# Editing a nanobody against a Thermus protein

The target is a beta-galactosidase C-terminal domain-containing protein from Thermus, and the binder is a 120-residue nanobody.

Target sequence: MRLLALALALLSSALAQGIPQVRELSERELYWFLVNRTQEVRVVGLPPASLGEALKGKRLTLVLGREAPPRWAQGARVHRLGGTPLSGWFLLADGRFFVGPKGGGYVVVESPEVVAVVWGHLAAALGAVR

Starting nanobody: QVQLVESGGGLVQAGGSLRLSCAASGSDLNIPGMGWYRQAPGKQREVVATSYSTGTITYADSVKGRFTISRDNDKNTVDLQMNNLKPEDTADYYCRALLLLPGLRLKYYWGQGTQVTVSS

A model of the two together, with the target as the first chain:
């Protein structure tokens, strides 16, 4: 199962339960949010390099397929989920934010519930690969 | 069938303490979140505290510093230690759990409630 598809399915289920508040942000708004409002970030796949620059200096974990880690992620902890490049990306921040692309912009969901569910599946998948 | 069972409510004088406990029945449960809500007479139900499987904890502003939530993942329990209780903490207290069910379905479950009365 593609991890982005899993995250979107879980988000849809959470929205049906009325769990999260969803905000749509421009790239500029998301850049500011990442720089100023996040400290610990777990990135699945690779965001655009411009957004990756906002993550410099953060406590980073990257989850990749076979892609090389980008320059903006020096010092990040890297985990691998198989030998193919991941299709798409999302990130989880500070145990409370899910961030990903949607349409021509980006969505930020502040939901510790969504993060707990997505992170649990991610951790299990990483444990199985070891 | 999942059930939540609360205990620990009762009558206490202002300034006192109580510990509430909630246990989720069942085996191999996936519970991303467990927490406490309360409802005072004539008021809407409000969140008190939630503990998430990530280790994230949230508190209502009105209880911060006085209440402590803790979770035991092995027993599927969540406890609420309530210190320095005030008459305005008087309410029915409800446990709520968010479960991840087969088919990637999320569903909330509620306990039956336990009454806390704080006398002045």
């Amino acid at each position: 199962m593609r991890l982005l598809a899993l995250a979107l399915a879980l988000l849809s289920s959470a929205l049906a339960q009325g769990i999260p508040q969803v905000r749509e942000l421009s790239e500029r708004e998301l850049y500011w949010f990442l720089v100023n409002r996040t400290q610990e970030v777990r990135v699945v796949g690779l965001p655009p390099a411009s957004l990756g620059e906002a993550l410099k200096g953060k406590r980073l974990t990257l989850v990749l397929g076979r892609e090389a880690p980008p320059r903006w992620a020096q010092g990040a902890r890297v985990h691998r989920l198989g030998g193919t490049p991941l299709s798409g990306w999302f990130l989880l921040a500070d145990g409370r934010f899910f961030v990903g692309p949607k349409g021509g912009g980006y969505v930020v969901v502040e939901s510790p519930e969504v993060v707990a569910v997505v992170w649990g599946h991610l951790a299990a998948a990483l444990g199985a690969v070891r | 069938q999942v059930q939540l069972v609360e205990s620990g409510g009762g009558l206490v004088q202002a300034g006192g303490s109580l510990r509430l406990s909630c246990a989720a029945s069942g085996s191999d449960l996936n519970i991303p979140g467990m927490g406490w809500y309360r409802q005072a007479p004539g008021k809407q139900r409000e969140v008190v505290a939630t503990s998430y499987s990530t280790g994230t904890i949230t508190y209502a502003d009105s209880v911060k510093g006085r209440f402590t939530i803790s979770r035991d993942n092995d027993k599927n329990t969540v406890d609420l230690q309530m210190n320095n209780l005030k008459p305005e903490d008087t309410a029915d207290y409800y446990c709520r759990a968010l479960l991840l069910l087969p088919g990637l379905r999320l569903k909330y479950y509620w306990g039956q409630g336990t009454q806390v009365t704080v006398s002045s």

Residues are numbered sequentially along each chain, not by an antibody scheme. All structures and effects here come from computation, with no experiment behind them.

The starting design sits against two target helices. On the later helix, the binder's P32 (CDR1) rests on V117. In CDR2, Y52 lies against the target's P112 and E113 and hydrogen-bonds to E113, while T54 covers V115, A116 and W119.

CDR3 reaches from there to the N-terminal helix. Its L98 meets the target's E113, L104 lies on L6 and L10, L106 on S13 and A14, and Y108 on I19. The backbone of L104 hydrogen-bonds to the target's S13, and that of L106 to S13 and Q17.

Each step is made on the incumbent, the best design so far, and compared with it.

## Step 1: L104→S

L104→S in CDR3 leaves the prediction about level. Serine gives up leucine's packing on the target's L6 and L10, along with the backbone hydrogen bond to S13, and only grazes those residues and H121. The contacts do not explain why this costs so little. The incumbent stays.

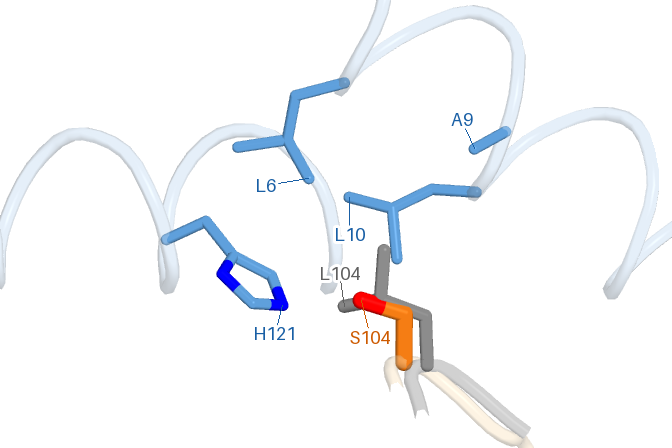
L104→S near target L6, A9, L10 and H121, with the old side chain gray, the new one orange and target residues blue. These views use one predicted model apiece and draw its polar contacts as dashes; the description keeps to bonds found in a majority of the models.

## Step 2: T56→N

T56→N in CDR2 brings a large predicted loss. Threonine only brushes the target's G95, and with asparagine the binder has no reliable pose. Asparagine is more polar and lacks threonine's methyl group, but so faint an original contact hardly accounts for the drop.

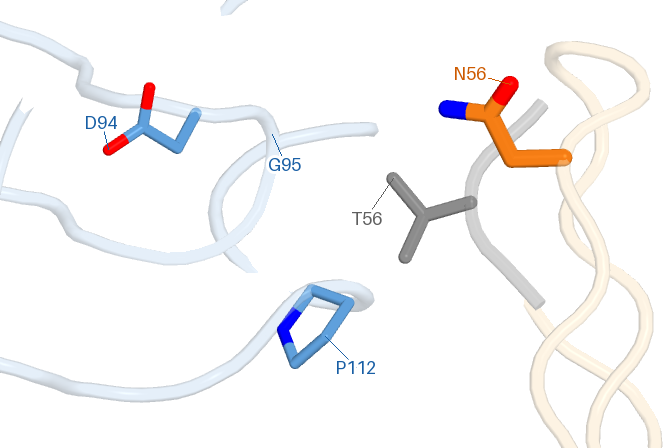
T56→N beside target D94, G95 and P112.

## Step 3: S53→W

A large predicted loss follows S53→W. This CDR2 serine sits at the edge of contact with the target's A116, and the tryptophan variant cannot be placed with confidence. A bulky double ring may simply not fit so close to the helix.

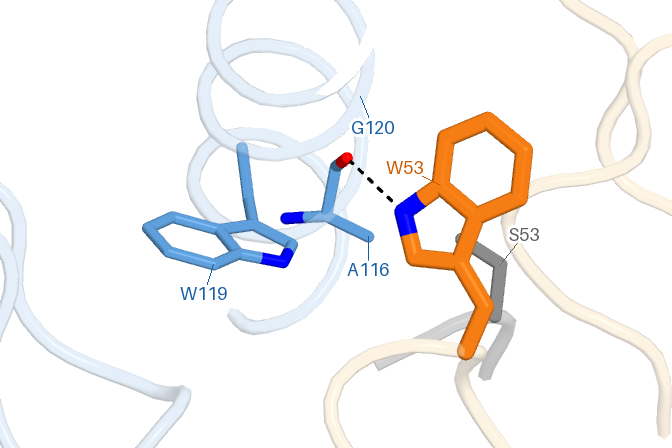
S53→W with target A116, W119 and G120.

## Step 4: P32→L

P32→L in CDR1 is also a large predicted loss. Proline packs against the target's V117, whereas the leucine variant finds no dependable pose. Both residues are nonpolar, so proline's compact shape or its restraint on the loop backbone may be what counts.

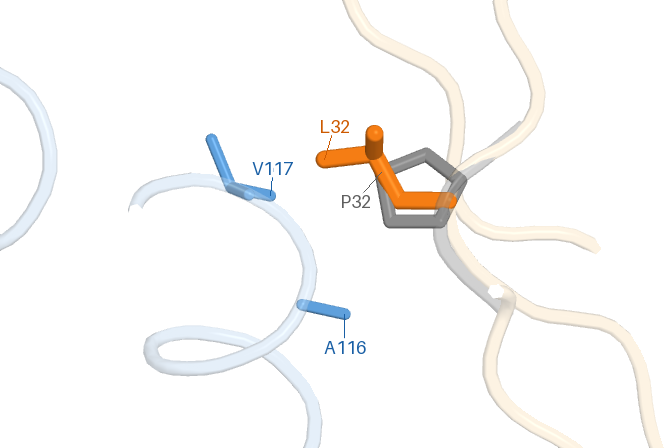
P32→L near target A116 and V117, with the variant laid onto the earlier design's pose.

## Step 5: Y52→F

Y52→F gives a predicted loss. The CDR2 tyrosine lies on the target's P112 and E113 and hydrogen-bonds to E113. Phenylalanine keeps the ring without the hydroxyl, and the pose becomes uncertain. In this particular design, the hydroxyl may help hold CDR2 in place.

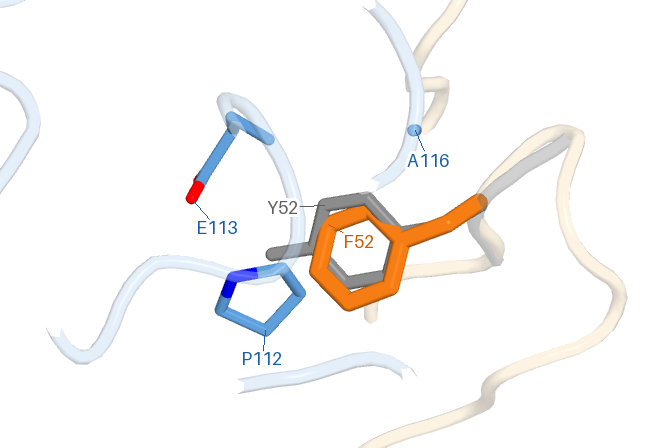
Y52→F near target P112, E113 and A116, with the variant laid onto the earlier design's pose.

## Step 6: S53→T

With S53→T, the prediction is essentially unchanged. Like serine, threonine just skims the target's A116, so an extra methyl group seems to fit. Elsewhere the binder's L100 picks up packing on V117 and its Y108 a hydrogen bond to E113, without any net benefit. Serine stays.

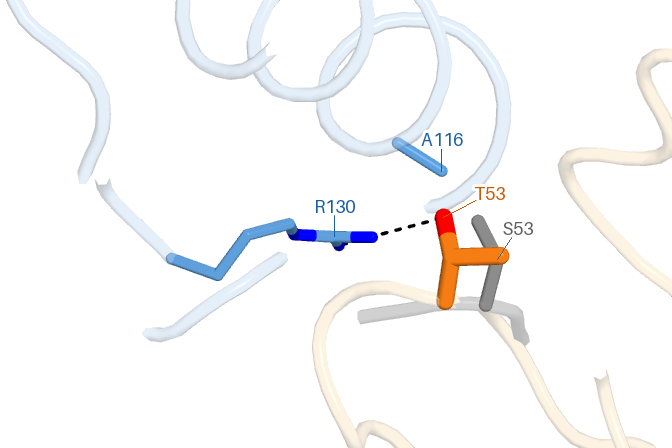
S53→T with target A116 and R130.

## Step 7: P32→R

P32→R produces a large predicted loss. A long, charged side chain replaces the ring that rests on the target's V117, and no convincing pose emerges. Since nonpolar leucine fares badly too, the missing proline is a likelier common cause than charge.

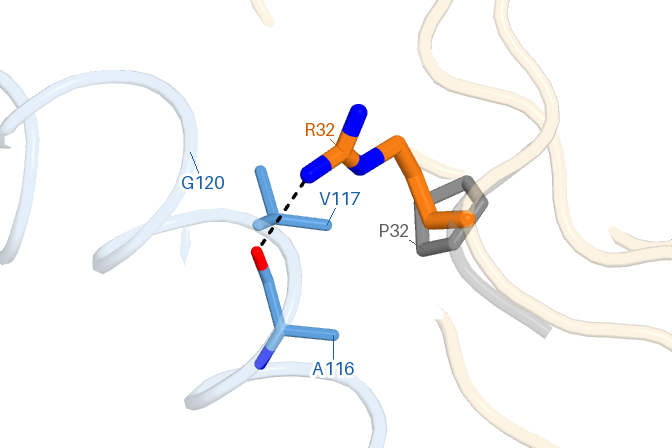
P32→R near target A116, V117 and G120.

## Step 8: Y52→L + L104→Y

Together, Y52→L + L104→Y make a predicted loss. CDR2 loses the ring and hydroxyl that engage the target's P112 and E113, while CDR3 gets a larger ring where leucine meets L6 and L10. The resulting pose is unreliable, and either change or both could be responsible.

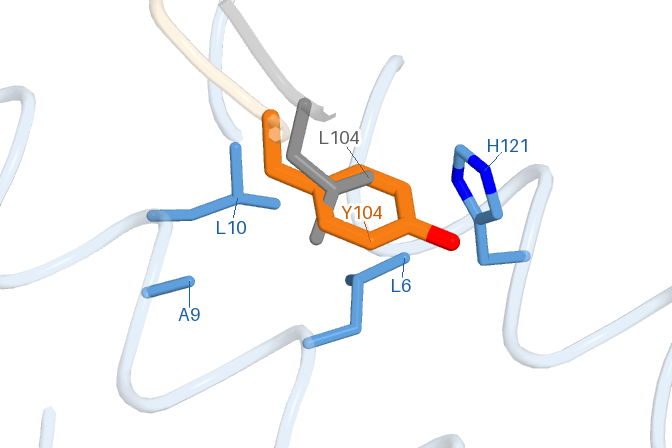
L104→Y, one of the paired changes, near target L6, A9, L10 and H121.

## Step 9: L98→S

L98→S in CDR3 is a predicted draw. Serine still packs against the target's E113 and adds a hydrogen bond, a natural match for a carboxylate, but the pose shifts. The binder's Y52 loses its own bond to E113, and Y108 leaves I19. Its L106 trades A14 for E113, while L100 gains V117. These exchanges appear to cancel, and leucine stays.

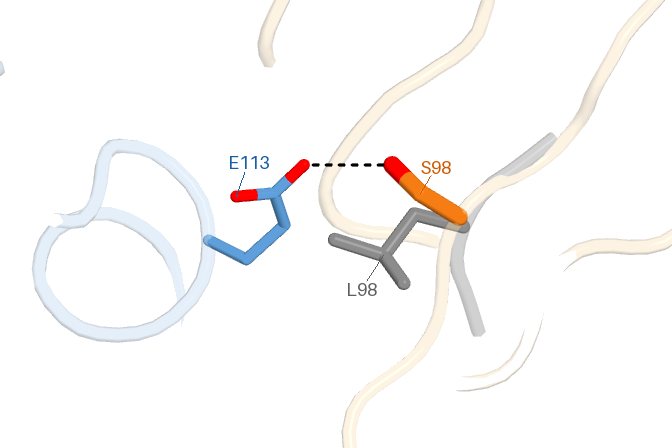
L98→S beside target E113, with the old binder laid onto the new pose.

## Step 10: Y108→W

For Y108→W, the result is a large predicted loss. The CDR3 tyrosine packs against the target's I19, but the tryptophan variant has no trustworthy pose. The wider ring may crowd this edge of the interface or disturb the base of the loop.

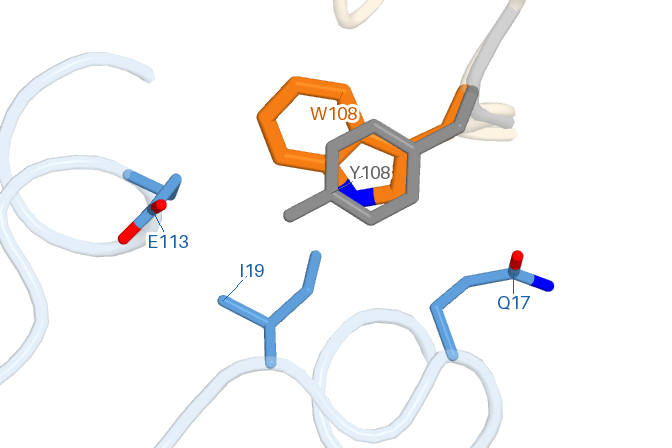
Y108→W near target Q17, I19 and E113, with the variant laid onto the earlier design's pose.

## Step 11: L106→V

L106→V delivers a predicted gain. Valine keeps the backbone hydrogen bonds to the target's S13 and Q17 and still packs on S13, but it meets V117 in place of A14. The binder's L98 also reaches V117, while Y108 lets go of I19.

The shorter, branched side chain now touches both target helices, which may let CDR3 settle more snugly. This design becomes the incumbent.

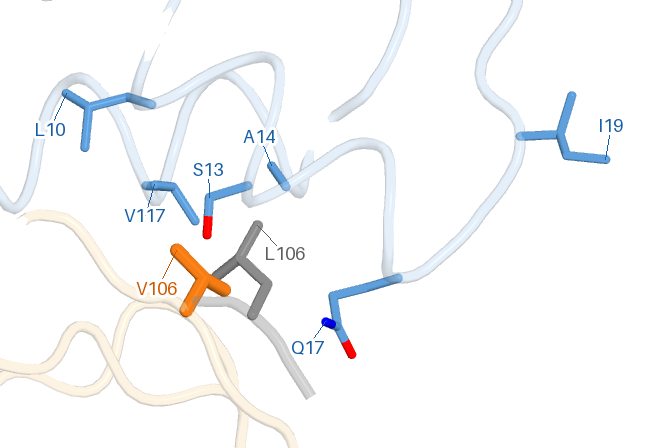
L106→V among target L10, S13, A14, Q17, I19 and V117.

## Step 12: Y52→F + S53→N

The pair Y52→F + S53→N yields a predicted gain. Phenylalanine keeps the incumbent's packing on the target's P112, E113 and A116, though the hydrogen bond to E113 goes. Where serine only grazed A116, asparagine packs against it and hydrogen-bonds to its backbone. The binder's T54 also regains packing on W119.

The amide may supply an anchor that makes the tyrosine hydroxyl dispensable, which would fit the loss from Y52→F alone in step 5. But S53→N is not tested alone, and V106 has arrived since then, so the credit belongs to the pair. Both changes carry forward.

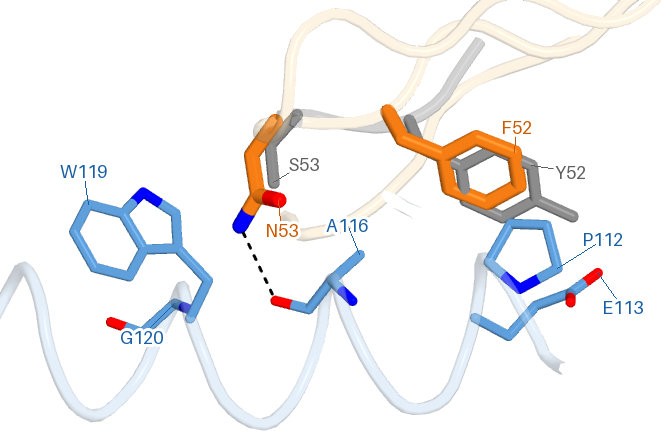
Y52→F + S53→N with target P112, E113, A116, W119 and G120.

## Step 13: L98→Y + L104→F

L98→Y + L104→F leads to a large predicted loss. In the incumbent, L98 lies on the target's E113 and V117, and L104 on L6 and L10. With aromatic rings at both CDR3 positions, no firm pose is found. Crowding is plausible, though it cannot be pinned on either change.

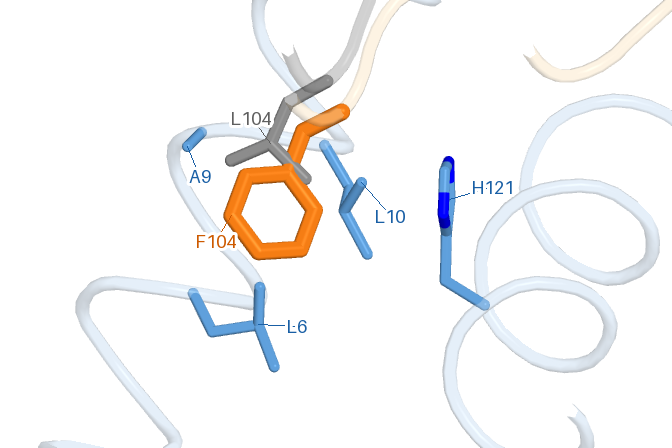
L104→F, one of the paired changes, near target L6, A9, L10 and H121.

## Step 14: T56→Y

T56→Y is a predicted gain. Threonine only brushes the target's D94 and G95, whereas tyrosine packs against G95, R96 and P112. Nearby, the binder's T54 gains a backbone hydrogen bond to R42 and gives up packing on A116.

A broad ring seems able to span the target's loop, strand and helix here, a reach that threonine and asparagine lack. Y56 joins the incumbent.

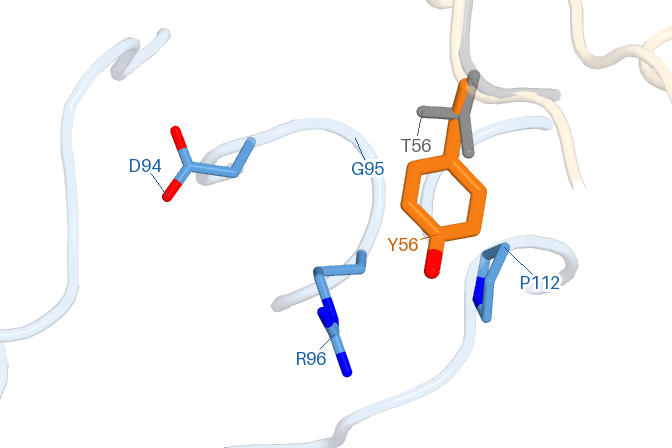
T56→Y with target D94, G95, R96 and P112.

## Step 15: F52→Y + L104→S

F52→Y + L104→S comes out about even in the prediction. Tyrosine covers the target's P112, E113 and A116 just as phenylalanine does, without recovering the hydrogen bond to E113. Serine retreats from leucine's packing to glancing contact with L6, L10 and H121. Neither change is kept.

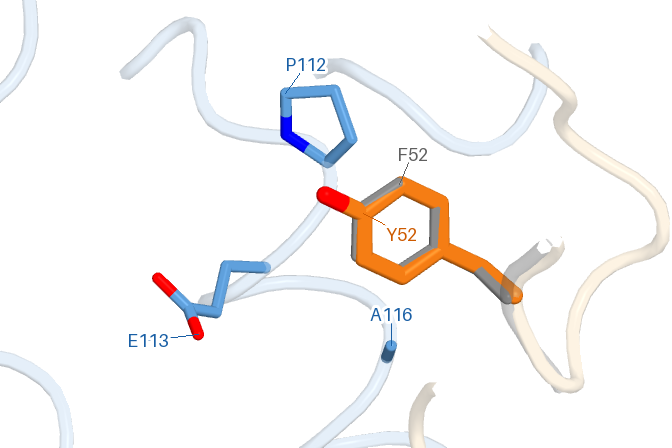
F52→Y, one of the paired changes, beside target P112, E113 and A116.

## Step 16: K107→R

K107→R in CDR3 makes no real predicted difference. Lysine has no consistent contact with the target, and arginine only just reaches Q17. Exchanging positive side chains on the fringe of the interface appears to matter little, so lysine remains.

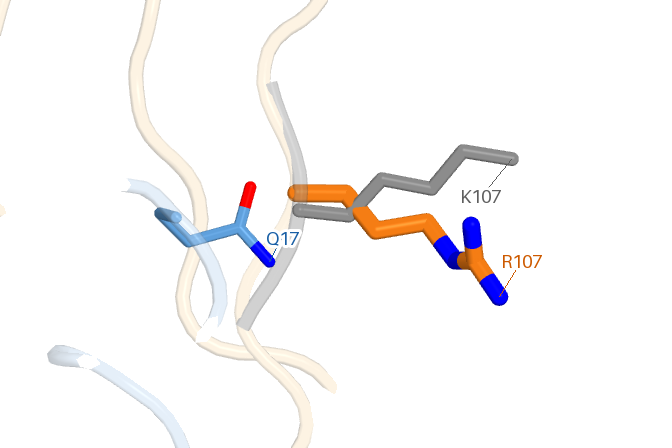
K107→R near target Q17.

## Step 17: L104→S

L104→S, made alone on the current incumbent, causes a large predicted loss. The leucine that covers the target's L6 and L10 is gone, and the binder can no longer be placed confidently.

The same change is tolerated in steps 1 and 15, both with tyrosine at binder position 52, and that residue is the only difference from the step 15 variant. The phenylalanine design may depend more on L104, although the contacts do not show why. Leucine stays.

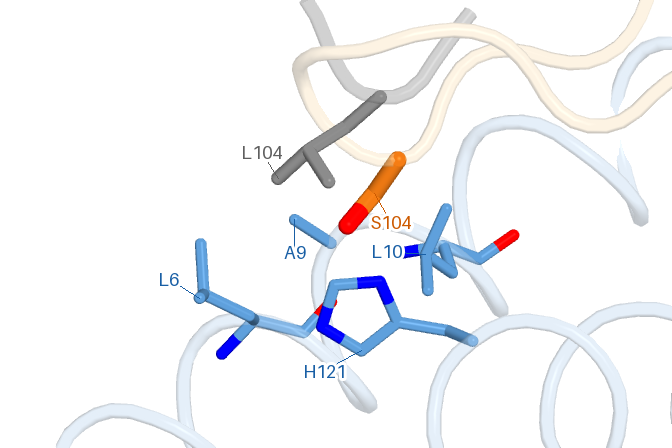
L104→S near target L6, A9, L10 and H121, with the variant laid onto the earlier design's pose.

## The final design

The best design is the one from step 14, carrying Y52→F + S53→N + T56→Y + L106→V. It is a large predicted gain over the start, and its interface is modelled with confidence.

Final nanobody: QVQLVESGGGLVQAGGSLRLSCAASGSDLNIPGMGWYRQAPGKQREVVATSFNTGYITYADSVKGRFTISRDNDKNTVDLQMNNLKPEDTADYYCRALLLLPGLRVKYYWGQGTQVTVSS

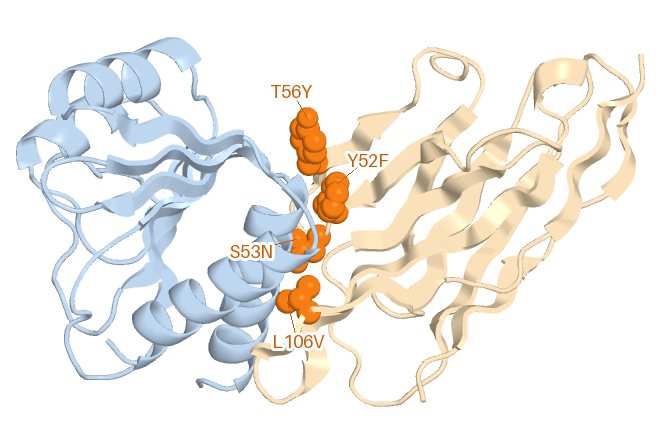
The final complex, with the target pale blue, the binder pale orange and the side chains that differ from the start as orange spheres.

## What this target wants

The predictions favor a binder that covers the target helix from P112 to H121 and extends to either side. In CDR1, they favor proline at 32, resting on the target's A116 and V117, with the binder's N30 hydrogen-bonding to the backbone of G120.

In CDR2, they favor an aromatic ring at 52 over the target's P112, E113 and A116. Phenylalanine does well alongside asparagine at 53, whose amide reaches the A116 backbone. The binder's T54 covers G95, V115 and W119 and bonds through its backbone to R42, while tyrosine at 56 spreads across G95, R96 and P112.

In CDR3, the preference is for aliphatic side chains of modest size. Valine at 106 bridges the target's S13 and V117 and keeps a backbone hydrogen bond to S13. Leucines at 98, 100 and 104 cover E113 and V117, H121, and L6 and L10, respectively.

The predictions argue against leucine or arginine at binder position 32, tryptophan at 53 or 108, and asparagine at 56. Aromatic rings at 104 fare poorly too, though they are tried only alongside other changes. Serine at 104 holds up only with tyrosine at 52, so with F52 the predictions favor keeping L104.